Design review of a minibinder against a bacterial DUF3253 protein

The target is a bacterial DUF3253 domain-containing protein. Its binding site spans helices bearing aromatic side chains, a loop with acidic residues, and strands that mix arginines with aliphatic residues.

Target sequence: MDELLIETAMKAIRDYLRTRPDAADTVEGIHEWWITWPGEAEPLTITRAALERLEAGGELERRRIGKRELWRARREG

The starting design is a helical minibinder of 71 residues: MVKIEDLKNEKYREMLKEATQAPGDKAEKIIYEIIRLLMNSDEEGNEEDAEVIFALENDLYEESRRRKREQ

Co-folded model of the target and the binder:
Amino acid sequence: MDELLIETAMKAIRDYLRTRPDAADTVEGIHEWWITWPGEAEPLTITRAALERLEAGGELERRRIGKRELWRARREG
Amino acid sequence: MVKIEDLKNEKYREMLKEATQAPGDKAEKIIYEIIRLLMNSDEEGNEEDAEVIFALENDLYEESRRRKREQ
Repeated sequence: MDELLIETAMKAIRDYLRTRPDAADTVEGIHEWWITWPGEAEPLTITRAALERLEAGGELERRRIGKRELWRARREG
Repeated sequence: MVKIEDLKNEKYREMLKEATQAPGDKAEKIIYEIIRLLMNSDEEGNEEDAEVIFALENDLYEESRRRKREQ
């Protein structure tokens, strides 16, 4: 089910940021380089949903640079 | 077709040039640092340079990880 896949992606993103707290990337970069897919990669929509949930929970924030939307760990206390 | 020479910022050009020649773990740190600088500076041309960086990103990471396994 998509819910389990989204939760797995959220964990992978959190794990990546644990050792790289200042990392940032596009959804495409996070999908490709932050998450290690065990087989064929899930659709990008799974990663986007994971990022949106992490943002809603206050763990991530997004910022725009030109045409690119970047995601990073939220810095507020 | 996008190339490092398309970057307007000379510092970013030099950093990516070094990343293409560095051991894999150093190359990934350089890519990380450039993205951090793009996020934290308002330098003129950063929006255009961001397009170049992210167009090159997959090639840079793939090569970096390949070198890390072999070195």

None of these binders has been made or assayed, so all structures and effects on binding are predictions. Each trial alters the parent sequence, meaning the best design so far.

The first trial, L38R, replaces a leucine on the binder's second helix that only grazes target I65. The modelled interface deteriorates sharply. The variant cannot be placed reliably on the target, possibly because the leucine supports the binder's own fold in a way that a charged side chain cannot.

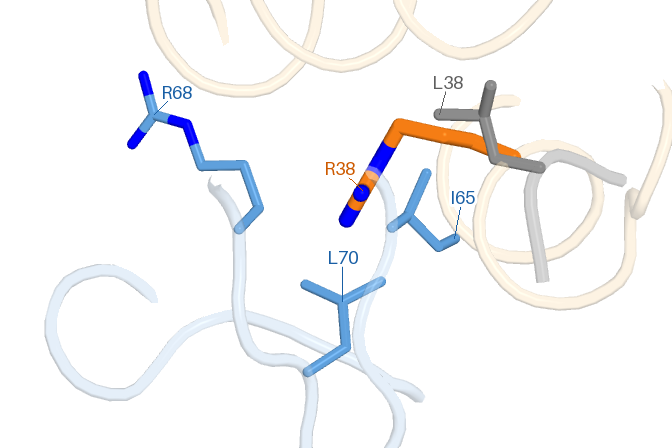
L38R is overlaid on the parent's pose near target I65, R68 and L70, with the old side chain gray, the new one orange and target residues blue. The close-ups each come from a single predicted structure, whose polar contacts are dashed; the discussion ignores those that don't recur across predictions.

On the binder's third helix, F54I replaces a ring that rests against target T26, R68 and L70. The modelled interface holds level, and the change is not kept. Isoleucine reaches T26 and R68 but not L70, suggesting that a smaller hydrophobic group can do much of the same job.

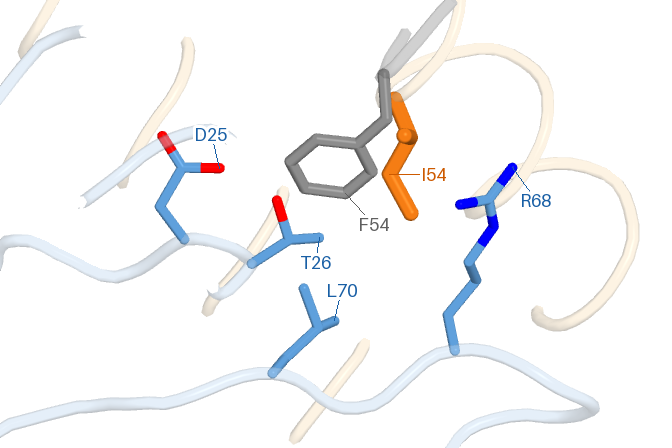
F54I is shown with target D25, T26, R68 and L70.

E57K reverses the charge of a binder glutamate that touches target W33 and lies near the similarly negative target D25. There is little difference in the modelled interface, so E57 stays. Lysine forms a salt bridge to D25, but losing the W33 contact and others elsewhere may cancel the benefit.

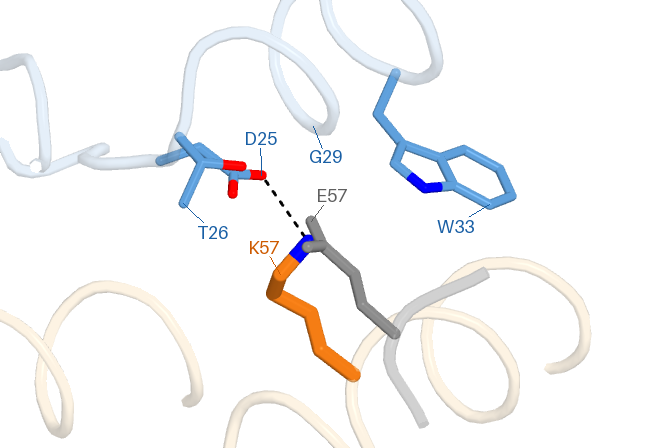
E57K appears beside target D25, T26, G29 and W33.

Binder E51, on the third helix, lies against target R68 in a salt bridge, and E51Q makes it a neutral amide. The modelled interface deteriorates. Glutamine is about the same size yet hardly meets R68, which points to charge as the useful property.

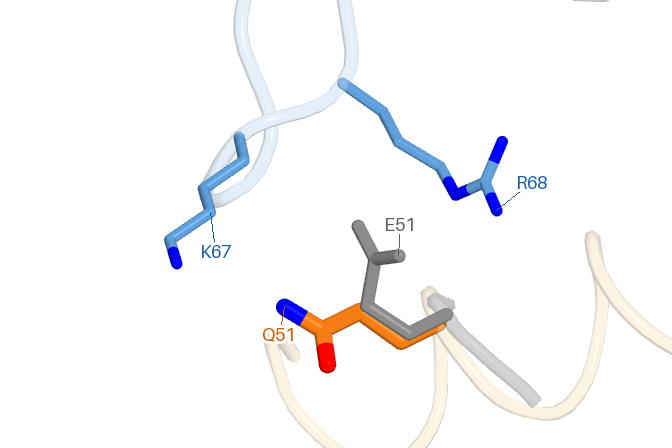
E51Q is drawn with target K67 and R68.

R36P puts proline into the binder's second helix, in place of an arginine that leans on target D22. With this change the modelled interface deteriorates. Proline makes scant contact with D22, and binder N58 and E62 lose hold of target W33. Lacking a backbone NH, proline may distort the helix and shift the binder.

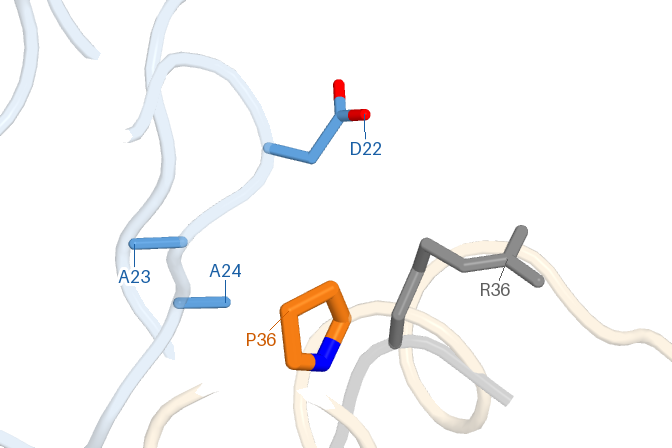
R36P is shown near target D22, A23 and A24.

E51Y exchanges the binder glutamate paired with target R68 for an aromatic residue. The result is a deterioration of the modelled interface. Tyrosine, like glutamine, only brushes R68, so added bulk appears to be no substitute for the salt bridge.

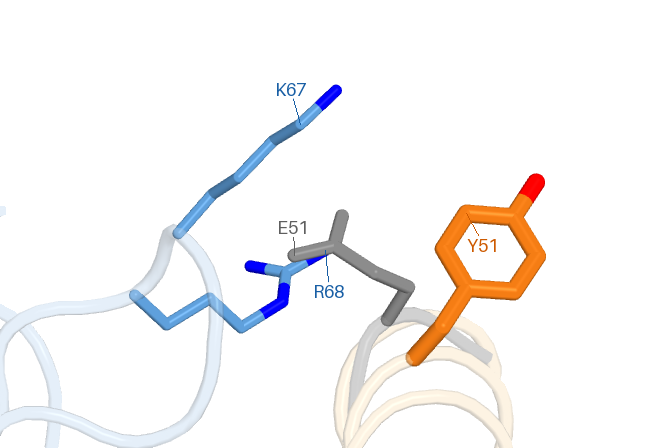
E51Y appears with target K67 and R68.

R36N replaces the binder arginine beside target D22 with a short, neutral amide. The modelled interface improves greatly, and R36N enters the parent sequence. Asparagine hydrogen-bonds to the backbone of target D22 and to target R72, while binder N40 loses its bond to R72. Elsewhere, binder E28 gains a salt bridge to target R20, and binder Y32 gains contacts with target Y16 and A24. An amide can both donate and accept hydrogen bonds, which probably suits this spot. Removing positive charge near R72 may also help, though that was not enough with proline.

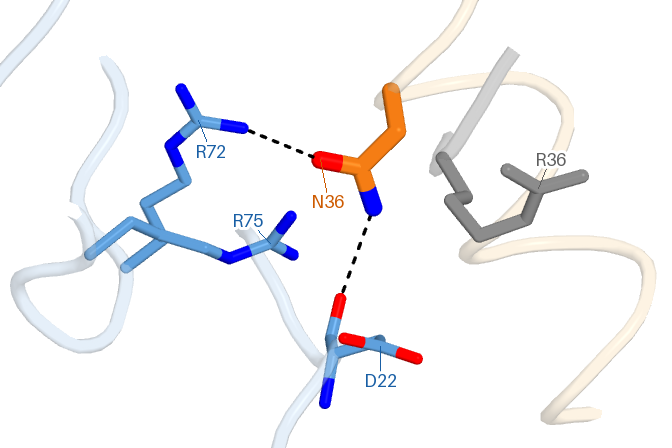
R36N is drawn among target D22, R72 and R75.

On this new parent, L38A trims the binder leucine at the edge of target I65. The modelled interface deteriorates severely. Alanine still skims I65, but binder Y32 loses target A24, and binder Y61 loses hydrogen bonds to target D25 and W34. Direct contact explains little here, although both changes at position 38 fit a role in holding the binder's shape.

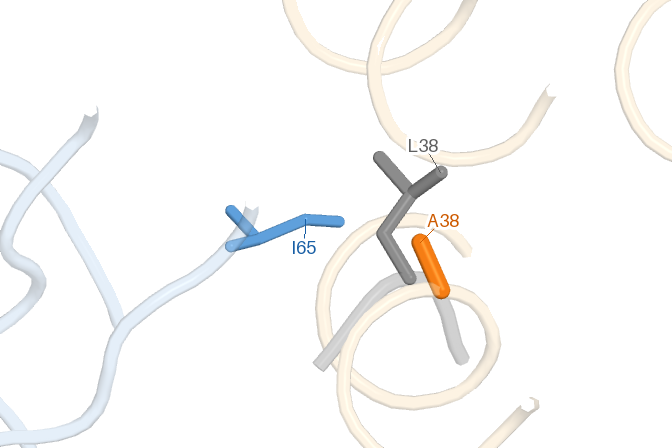
L38A is shown next to target I65.

M39Q places a polar side chain on the binder's second helix, where methionine lies across target R63 and L70. A large deterioration of the modelled interface follows. Glutamine retains only L70, and binder Y32 gives up hydrogen bonds to target Y16 and W34. The likely cost is an amide on a surface that prefers nonpolar packing.

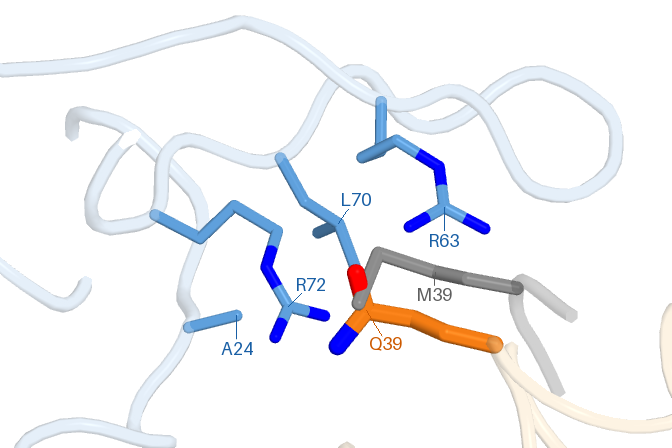
M39Q appears with target A24, R63, L70 and R72.

Binder E28, also on the second helix, has a hydrogen bond to target Y16 and a salt bridge to target R20. E28A cuts it to a methyl group, and the modelled interface deteriorates markedly. Alanine makes no lasting contact with the target, suggesting that these polar links anchor this end of the helix.

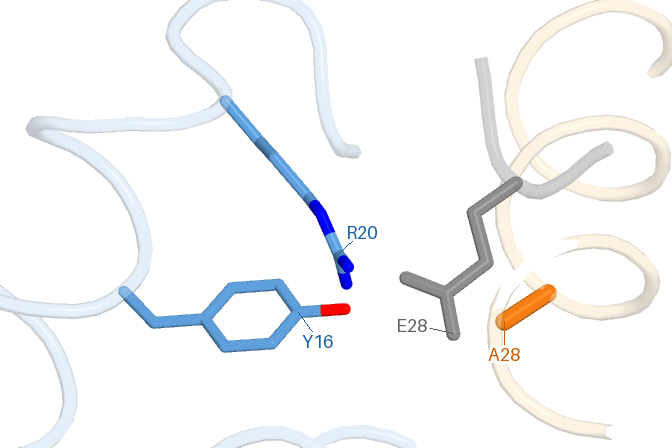
E28A is drawn with target Y16 and R20.

E28R gives a positive charge to the same binder position, the partner of target Y16 and R20. Again the modelled interface deteriorates by a wide margin. Arginine settles against target W33 instead, and binder N58 loses its hydrogen bond to that tryptophan. Repulsion from R20 may contribute, but the alanine result implies that losing the carboxylate is damaging enough.

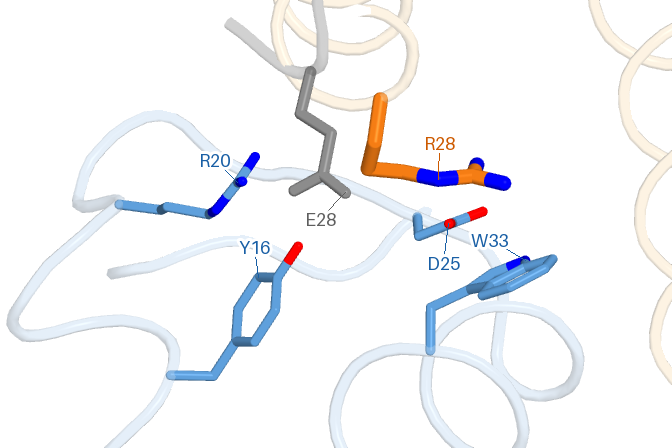
E28R is shown among target Y16, R20, D25 and W33.

N58M replaces an asparagine on the binder's third helix that both touches and hydrogen-bonds to target W33. The modelled interface deteriorates steeply. Methionine preserves the packing without the hydrogen bond, so this position seems to need a polar partner for the tryptophan.

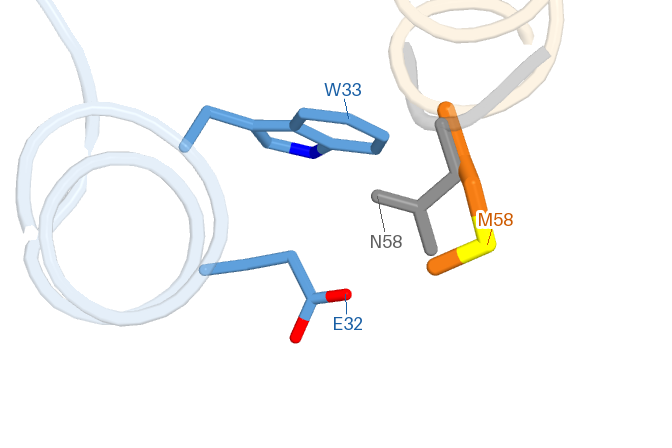
N58M appears beside target E32 and W33.

Y61F removes the hydroxyl from a third-helix binder tyrosine that sits against target W33 and hydrogen-bonds to target D25 and W34. The modelled interface improves, and Y61F joins R36N in the parent sequence. The ring remains on W33. Binder Y32 now hydrogen-bonds to target D25 in place of target Y16, and the binder's own D25 gains a salt bridge to target R20. The hydroxyl may be dispensable because Y32 can satisfy the same polar groups.

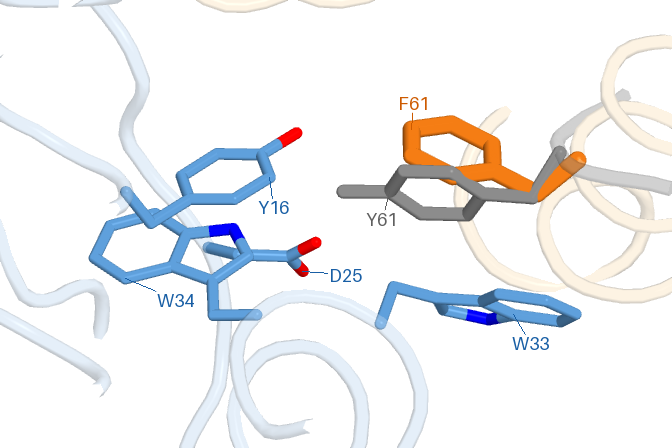
Y61F is drawn with target Y16, D25, W33 and W34.

E57K is tried on the updated parent, where the binder glutamate still touches target W33 and lies close to target D25. The modelled interface is essentially unchanged, and the parent sequence stands. Lysine again trades the W33 contact for a salt bridge to D25, apparently an even exchange.

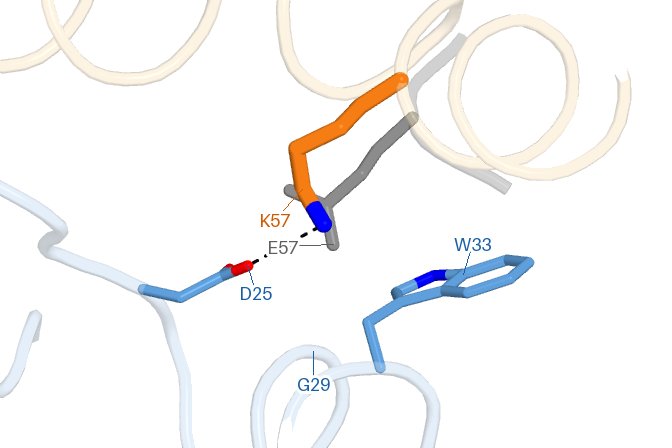
E57K is shown with target D25, G29 and W33.

M39I introduces a branched side chain where the binder methionine now contacts target A24, R63, I65, L70 and R72, with a backbone hydrogen bond to R63. The modelled interface neither improves nor deteriorates appreciably, so M39 is retained. Isoleucine keeps the packing with R63 and L70, while binder I35 picks up A24. Set beside the glutamine result, this suggests that nonpolar character matters more than exact shape.

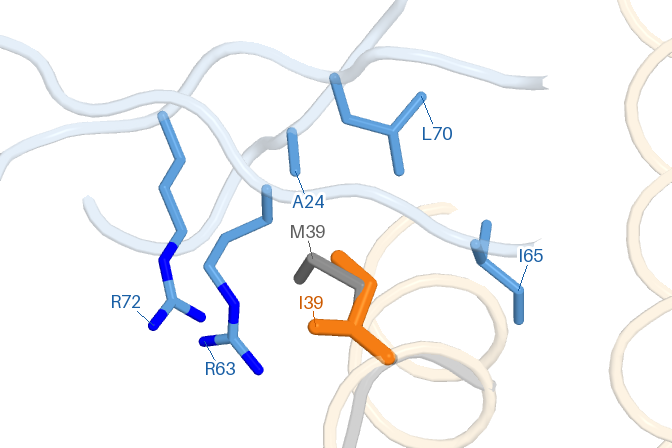
M39I appears among target A24, R63, I65, L70 and R72.

A27S adds a hydroxyl to a second-helix binder alanine that has no persistent contact with the target. The modelled interface stays much as it is, and the change is not carried forward. Serine finds no stable partner on the target either, which probably accounts for the indifference despite some shifted contacts elsewhere.

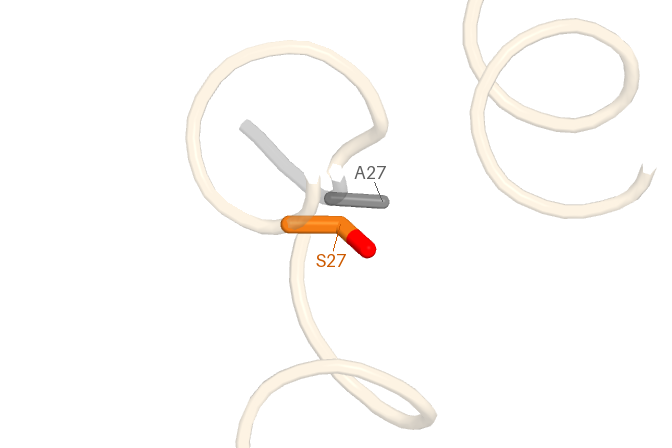
A27S is shown with no target residue near enough to draw.

The best design carries R36N and Y61F, and its modelled interface is confidently placed and greatly improved over the start.

Final sequence: MVKIEDLKNEKYREMLKEATQAPGDKAEKIIYEIINLLMNSDEEGNEEDAEVIFALENDLFEESRRRKREQ

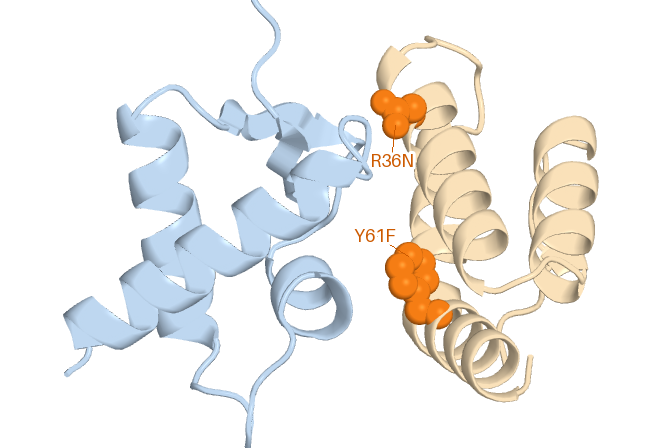
The whole final complex is shown with the target pale blue, the binder pale orange and the side chains changed by R36N and Y61F as orange spheres.

The predictions favor a binder that meets this target with two helices. On the binder's second helix, they call for a carboxylate at 28 facing target Y16 and R20, a short amide at 36 for the backbone of target D22, and a nonpolar side chain at 39 against target R63 and L70. Binder Y32 contacts the target's acidic loop and nearby aromatics, though no trial changes it directly.

On the binder's third helix, the predictions favor an acid at 51 for target R68 and a hydrophobic group at 54 near target T26. Around target W33, they prefer a hydrogen-bonding amide at 58 and phenylalanine over tyrosine at 61. Position 57 accepts glutamate or lysine, and position 27 alanine or serine. The changes to avoid, for the sake of predicted binding, are removing the acids at 28 or 51, placing proline at 36, making 39 polar, giving up the hydrogen bond at 58, and shrinking or charging L38, which matters despite its slight contact with the target.